The target is acylphosphatase from Pseudofrankia.

Target sequence: MTATVFGMVQGVGFRDYVRTKGRRLGLVGSATNRADGGVDVVAEGPADACEALLELLVTGHTPGRTDRVEHTIGDAVGGMTGFVRR

Starting nanobody, numbered sequentially along the chain: QVQLQESGGGLVQPGGSLRLSCAASGRSLSGYAASWFRQAPGKEREFVATALRAGGYTFYADSVQGRFTVSRDNAKNTVYLQMNSLKPEDTAVYYCAIVPITPIIYRNFYWGQGTQVTVSS

Predicted starting complex, target first:
Amino acid sequence: MTATVFGMVQGVGFRDYVRTKGRRLGLVGSATNRADGGVDVVAEGPADACEALLELLVTGHTPGRTDRVEHTIGDAVGGMTGFVRR
Amino acid sequence: QVQLQESGGGLVQPGGSLRLSCAASGRSLSGYAASWFRQAPGKEREFVATALRAGGYTFYADSVQGRFTVSRDNAKNTVYLQMNSLKPEDTAVYYCAIVPITPIIYRNFYWGQGTQVTVSS
């Protein structure tokens, strides 16, 4: 899964929130600040766990203010370990 | 246009149980993320639980973990919140909220009217 999150999501603990929830769901991946102020989220693991993370980004109590999420769910690429911030 | 109607609230003694229902009309819930929120007097609306569409995943606020169970029945187009071991601090208006899950998701919840839950001896 890849997602781009738009809103007030940089500098507010959003990437740590995503990392914590991703790890609890058994996912590996990353949350990376974008130049435009958004955050890119990459998550790999079971399809249901990836959908759960996506729904948490929208319905959960995320730091900052999430306005819009653009996402795609595709095949895992592999090669990642853990869930990291970038 | 989707409409949500909560029911099942009421007055209950500490330690008691209630089951809330959120019946949706106008749209099938199968395309929506669904959550419960609550608001006590003088406080901000807070997250309680979410029943995800996929995989039966559920998430709870720490304050209700182990006591509340959220579920959904897509055939009845309804989301439920089973509340056990109720405490006075659970007293609030409980709201059902949904958001469509699409490739581009705008975080605009559709809210129900709310149902009052009062836990008092």
């Amino acid at each position: 899964m890849t997602a781009t999150v738009f809103g007030m999501v940089q500098g507010v603990g959003f990437r740590d929130y995503v990392r914590t929830k991703g790890r609890r769901l058994g996912l590996v991946g990353s949350a990376t600040n974008r130049a435009d102020g958004g955050v890119d989220v990459v998550a790999e693991g079971p399809a249901d766990a990836c959908e759960a993370l996506l729904e948490l980004l929208v319905t959960g109590h995320t730091p900052g203010r999430t306005d819009r999420v653009e996402h795609t769910i595709g095949d895992a690429v592999g090669g990642m370990t853990g869930f990291v911030r970038r | 246009q989707v409409q949500l109607q909560e029911s099942g609230g009421g007055l209950v003694q500490p330690g008691g149980s209630l089951r809330l229902s959120c019946a949706a009309s106008g749209r099938s819930l199968s395309g929506y993320a669904a959550s419960w929120f609550r608001q006590a007097p003088g406080k901000e609306r807070e997250f309680v639980a979410t029943a995800l569409r996929a995989g039966g995943y559920t998430f709870y606020a720490d304050s209700v973990q182990g006591r509340f169970t959220v579920s959904r029945d897509n055939a009845k187009n309804t989301v439920y919140l089973q509340m056990n071991s109720l405490k006075p601090e659970d007293t609030a208006v409980y709201y059902c909220a949904i958001v469509p899950i699409t490739p581009i998701i705008y975080r605009n919840f559709y809210w129900g009217q709310g149902t009052q839950v009062t836990v008092s001896s």

All structures and binding outcomes here are computed predictions, and none has been tested by experiment.

Problem: What does Arg107→Val do in the nanobody's CDR3 loop?

Solution: The mutant is more likely to bind, by the model, and becomes the parent sequence. Valine gives up arginine's hydrogen bonds to the target's Val58 and Gly60 backbone, but still packs against Val58, Thr66 and Asp67 and keeps the backbone bond to Asp67. A compact, nonpolar side chain may be enough here. CDR2 contacts also shift, with the binder's Ala54 gaining a backbone hydrogen bond to the target's Glu55.

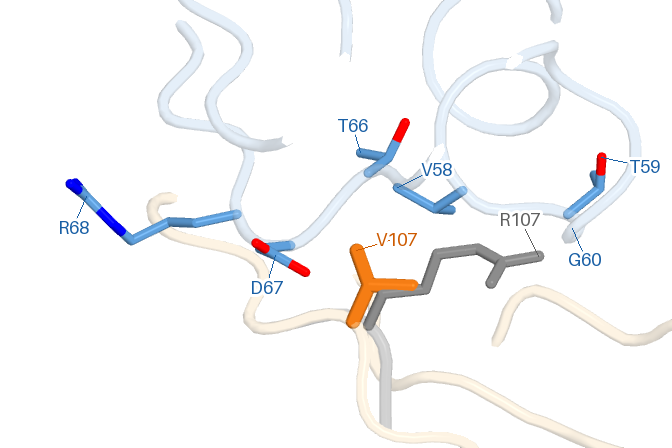
Arg107→Val near Val58, Thr66 and Asp67, with the old side chain gray, the new one orange and target residues blue. The close-ups each come from a single predicted structure, whose polar contacts are dashed; the discussion ignores those that don't recur across predictions.

Problem: How does Ile104→Phe, also in CDR3, compare?

Solution: Predicted binding is about the same, so the parent sequence stays. Isoleucine lies against the target's Arg68 and Glu70, while phenylalanine touches only Glu70. These charged strand residues appear to offer little extra to an aromatic ring.

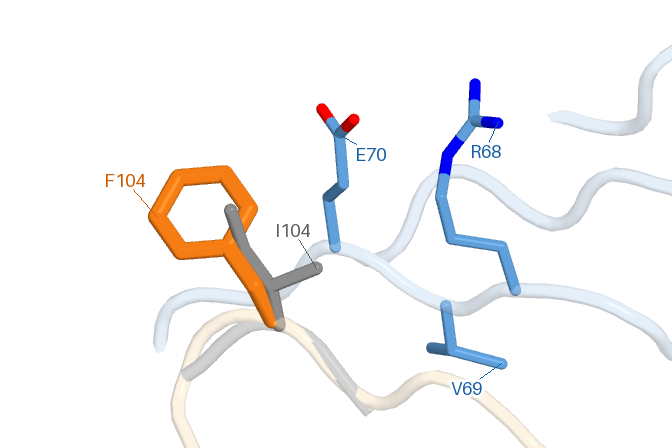
Ile104→Phe beside the target's Arg68, Val69 and Glu70.

Problem: What happens next door, with Ile105→Tyr?

Solution: This is a large predicted loss, and the mutation is dropped. Ile105 nestles against the target's Leu54, Val58 and His71 while its backbone pairs with Val69. The mutant cannot be placed on the target with confidence. A long ring with a polar tip is probably a poor fit for this largely hydrophobic spot between helix and strand.

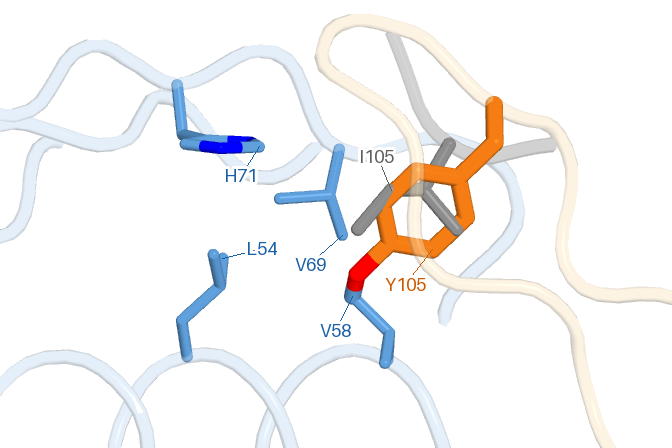
Ile105→Tyr among the target's Leu54, Val58, Val69 and His71.

Problem: In CDR2, what comes of Phe59→Trp?

Solution: The model sees no real difference, and phenylalanine stays. Both rings rest on the target's Lys21, Arg24 and Leu56, while elsewhere the binder's Ser35 loses its hydrogen bond to the target's Thr59. The larger ring finds no new partner, which suggests that added aromatic surface is of little use here.

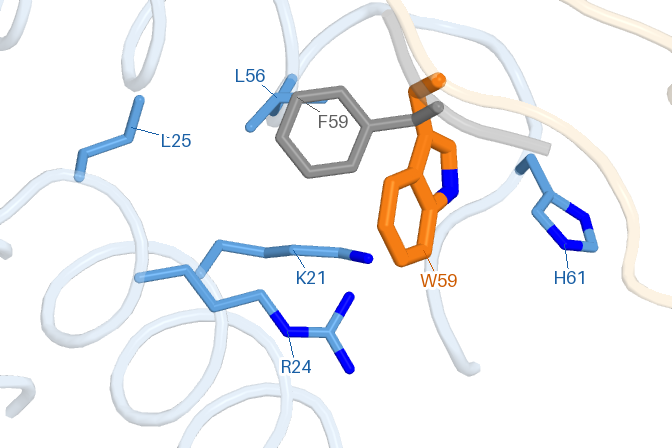
Phe59→Trp near the target's Lys21, Arg24 and Leu56.

Problem: What is the effect of Val99→Gly in CDR3?

Solution: The mutant is far less likely to bind, by the model, and is discarded. Val99 only grazes the target's Val58, yet with glycine no reliable binding arrangement emerges. So light a contact does not explain the loss. Valine may instead support the shape of CDR3, which flexible glycine could loosen.

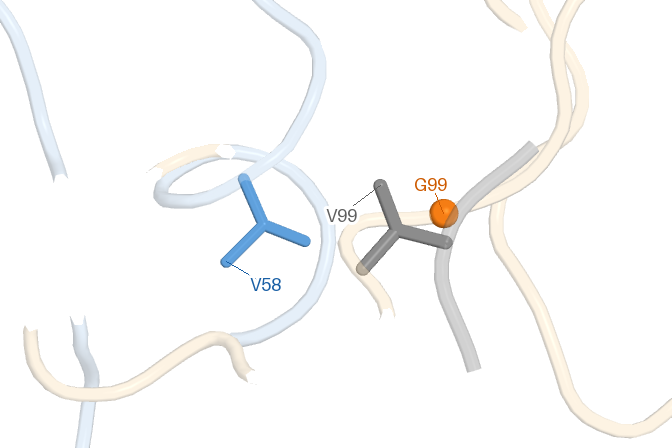
Val99→Gly, overlaid on the parent sequence's pose, near the target's Val58.

Problem: How does Ala33→Gly fare in CDR1?

Solution: The prediction hardly moves, and alanine is retained. It brushes the target's Glu55 and Val58, and glycine brushes Glu55 and Thr59. The binder's Pro103 also gains a backbone hydrogen bond to the target's His71. The alanine methyl group seems to contribute little.

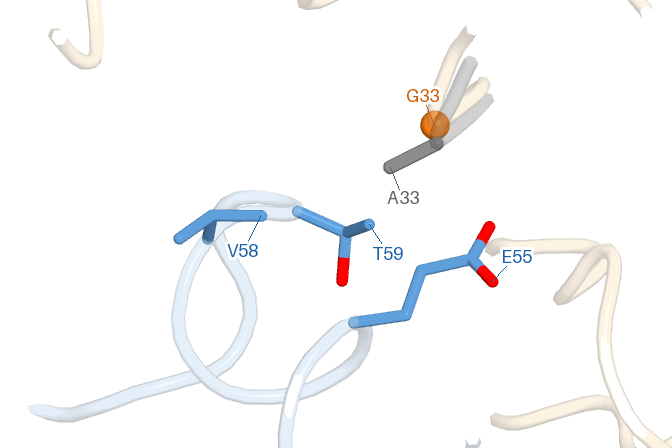
Ala33→Gly near the target's Glu55, Val58 and Thr59.

Problem: What does Leu52→His do in CDR2?

Solution: There is no clear predicted change, so leucine remains. It packs on a target helix at Ala52, Glu55 and Leu56. Histidine trades Leu56 for Glu51 and hydrogen-bonds to the backbone of Ala52. Nearby, the binder's Ala54 loses its hold on this helix while its Tyr57 and Phe59 gain contacts, so the changes may cancel.

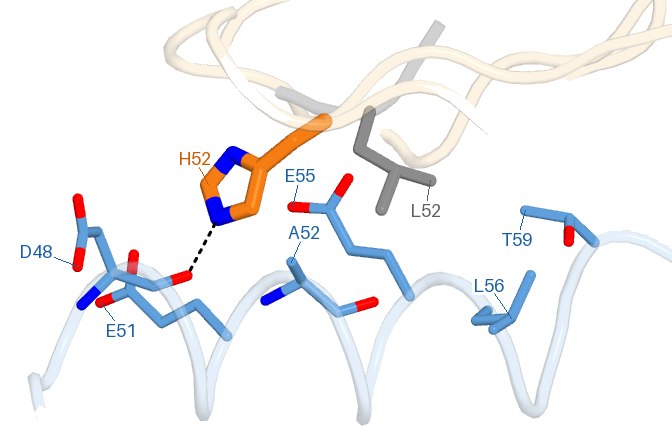
Leu52→His beside the target's Glu51, Ala52, Glu55 and Leu56.

Problem: What about Phe59→Asp in CDR2?

Solution: The result is a predicted gain, and this mutant is the new parent sequence. Phenylalanine simply leans on the target's Lys21, Arg24 and Leu56. Aspartate keeps the Leu56 contact, forms a salt bridge with Lys21 and hydrogen-bonds to His61. A negative charge plausibly suits these neighbours better than a ring does. The binder's framework residue Phe47 also comes to rest on the target's Thr59.

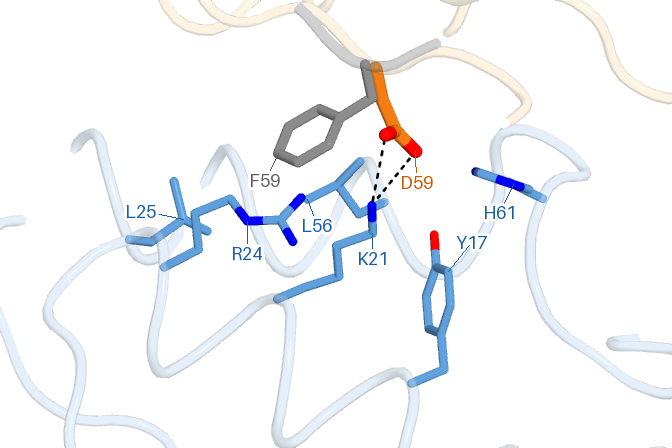
Phe59→Asp near the target's Lys21, Arg24, Leu56 and His61.

Problem: How does the design respond to Ser35→Asn in CDR1?

Solution: It becomes less likely to bind, by the model, so serine is kept. Serine hydrogen-bonds to the backbone of the target's Thr59, whereas asparagine merely presses against that residue. The binder's Phe47 also loses touch with Thr59. The longer side chain may lack room to aim its amide at the target loop.

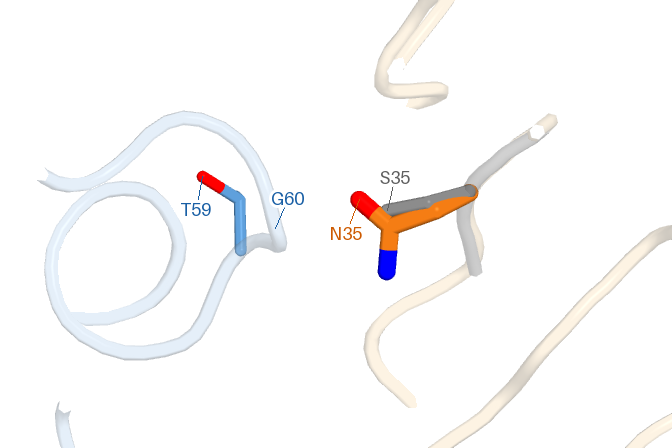
Ser35→Asn beside the target's Thr59 and Gly60.

Problem: With Asp59 now in the parent sequence, what does Leu52→His do?

Solution: The model predicts a loss, and leucine stays. Histidine touches the same target residues as leucine, Ala52, Glu55 and Leu56, without the hydrogen bond it made earlier. The binder's Ala54 again loses its backbone bond to Glu55, this time perhaps with too little in return. The same mutation can fare differently as its surroundings change.

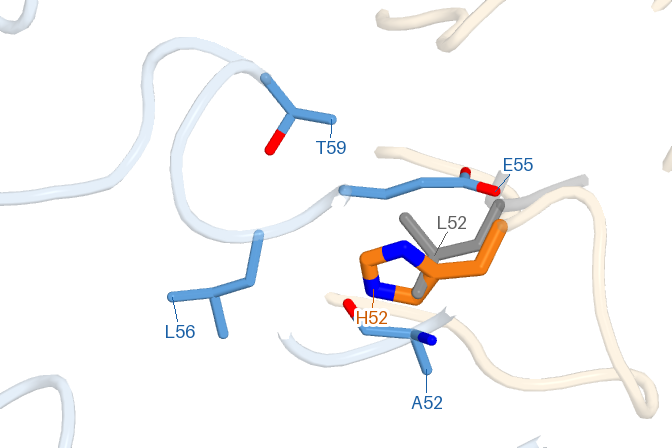
Leu52→His against the target's Ala52, Glu55 and Leu56.

Problem: What follows from Thr102→Val in CDR3?

Solution: Binding is predicted to be much the same, and the mutation is not kept. Both residues hydrogen-bond to the target's His71 through their backbone, so the threonine hydroxyl appears dispensable. The binder's Ile105 loses contact with the target's Leu54 and His71, without a clear cost.

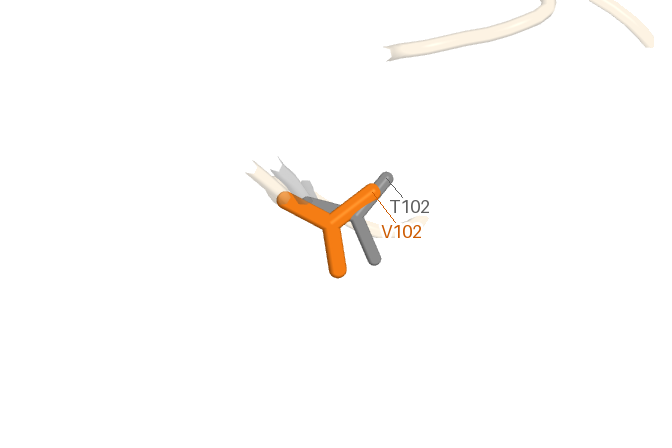
Thr102→Val, with no target residue close enough to be drawn.

Problem: Where does Asp59→Leu in CDR2 lead?

Solution: It leads to a predicted loss, so aspartate is retained. Leucine is similar in size and packs on the target's Leu56 and His61, but cannot make the salt bridge to Lys21 or the hydrogen bond to His61. The binder's Phe47 also slips off the target's Thr59 and Gly60. Together with the aromatic versions, this suggests that the position rewards charge and polarity over hydrophobic bulk.

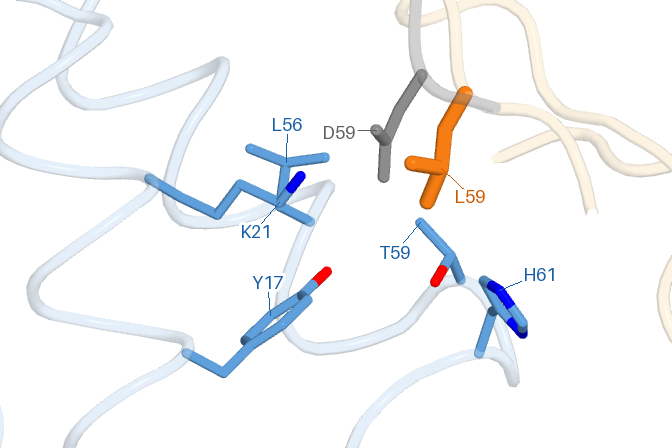
Asp59→Leu near the target's Lys21, Leu56 and His61.

Problem: What is the outcome of Thr50→Ser in CDR2?

Solution: By the model, the mutant is more likely to bind, and it takes over as the parent sequence. Both side chains touch the target's Thr59, so the local contact does not explain the gain. Removing a methyl group may let the surfaces settle differently. The binder's Tyr57 and Ile101 reach the target's Asp48 and Glu55, respectively, although its Arg53 loses a salt bridge to Glu55 and its Phe47 leaves Thr59.

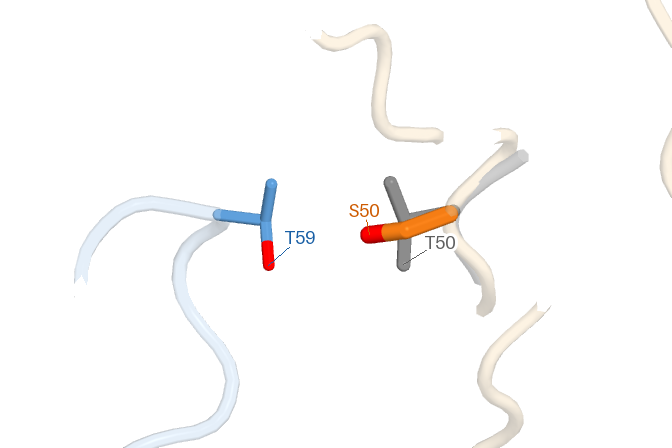
Thr50→Ser beside the target's Thr59.

Problem: How does Thr102→Ser compare in CDR3?

Solution: The predicted outcome is essentially unchanged, and threonine stays. The backbone hydrogen bond to the target's His71 persists, though the binder's Ile105 stops touching that residue. With serine and valine both tolerated, the main chain seems to do the work at position 102.

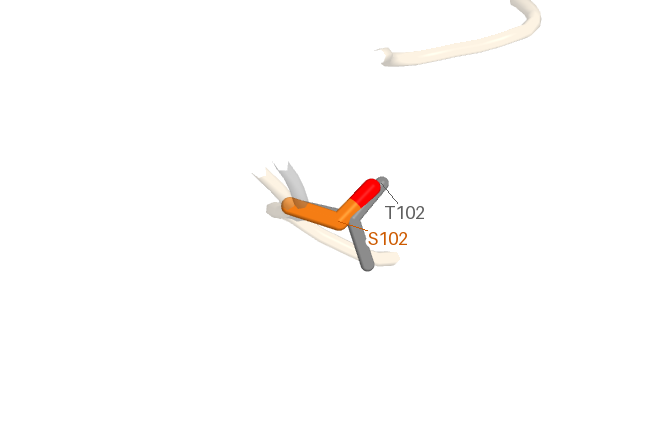
Thr102→Ser, with no target residue near enough to appear.

Problem: What does the model make of Val107→Asn in CDR3?

Solution: It finds the mutant less likely to bind, and valine is kept. Asparagine preserves the contacts with the target's Thr66 and Asp67 and adds a hydrogen bond to the Thr66 backbone, but loses the packing on Val58. Arginine and valine both reach Val58, so that nonpolar contact may be worth more than an added hydrogen bond.

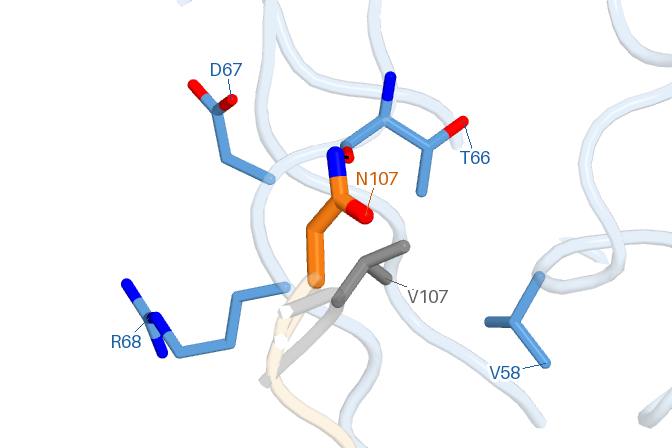
Val107→Asn near the target's Val58, Thr66 and Asp67.

Problem: What changes with Ala54→Arg in CDR2?

Solution: Predicted binding stays level, as the mutant neither gains nor loses against the parent sequence, which is retained. Alanine sits against the target's Glu51 and Ala52, with a backbone hydrogen bond to Glu55. Arginine exchanges these for a salt bridge to Glu51, and the binder's Arg53 regains its bridge to Glu55. The new charge pairs probably just offset the close fit that is lost.

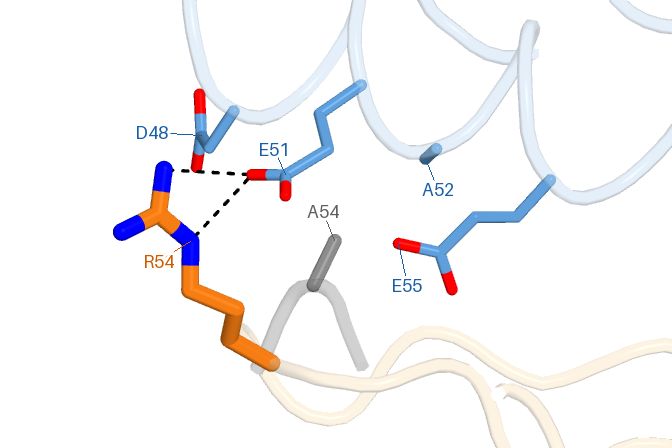
Ala54→Arg beside the target's Glu51, Ala52 and Glu55.

The best design overall carries Thr50→Ser/Phe59→Asp/Arg107→Val. It is a large predicted gain over the starting nanobody, although the model is only moderately confident in its interface.

Final sequence: QVQLQESGGGLVQPGGSLRLSCAASGRSLSGYAASWFRQAPGKEREFVASALRAGGYTDYADSVQGRFTVSRDNAKNTVYLQMNSLKPEDTAVYYCAIVPITPIIYVNFYWGQGTQVTVSS

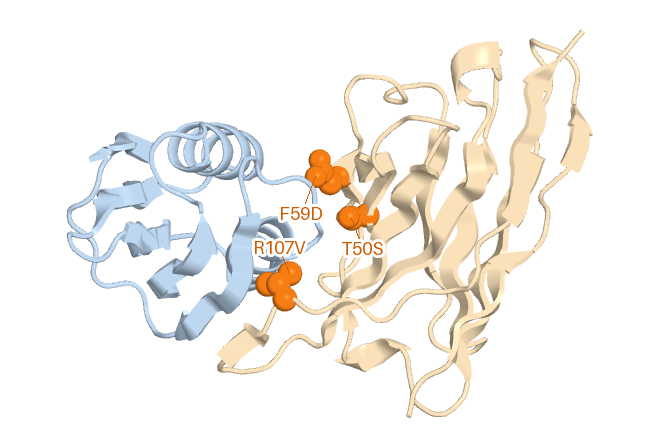
The final complex, with the target pale blue, the binder pale orange and the side chains that differ from the start as orange spheres.

The predictions favor a CDR3 that runs along the target's strand, with backbone hydrogen bonds from binder residues 102 and 103 to His71, 105 to Val69 and 107 to Asp67. Around the target's Val58, they favor branched, nonpolar side chains: the binder's Ile105, Val107 and Val99. Tyrosine at 105 and glycine at 99 are the mutations most to avoid, and asparagine at 107 is also a predicted loss.

On the helical side, the model prefers aspartate at binder position 59, facing the target's Lys21 and His61, over a hydrophobic residue. Leucine is a safer choice than histidine at 52, against the target's Ala52, Glu55 and Leu56. Next to the target's Thr59, small serines are favored at binder positions 35 and 50, and the bulkier residues tried there fare less well. Positions 33, 54, 102 and 104 accept the substitutions tried without a predicted gain. Above all, the predictions favor preserving the backbone pairing and the snug packing around the target's Val58, with a negative charge placed beside its Lys21.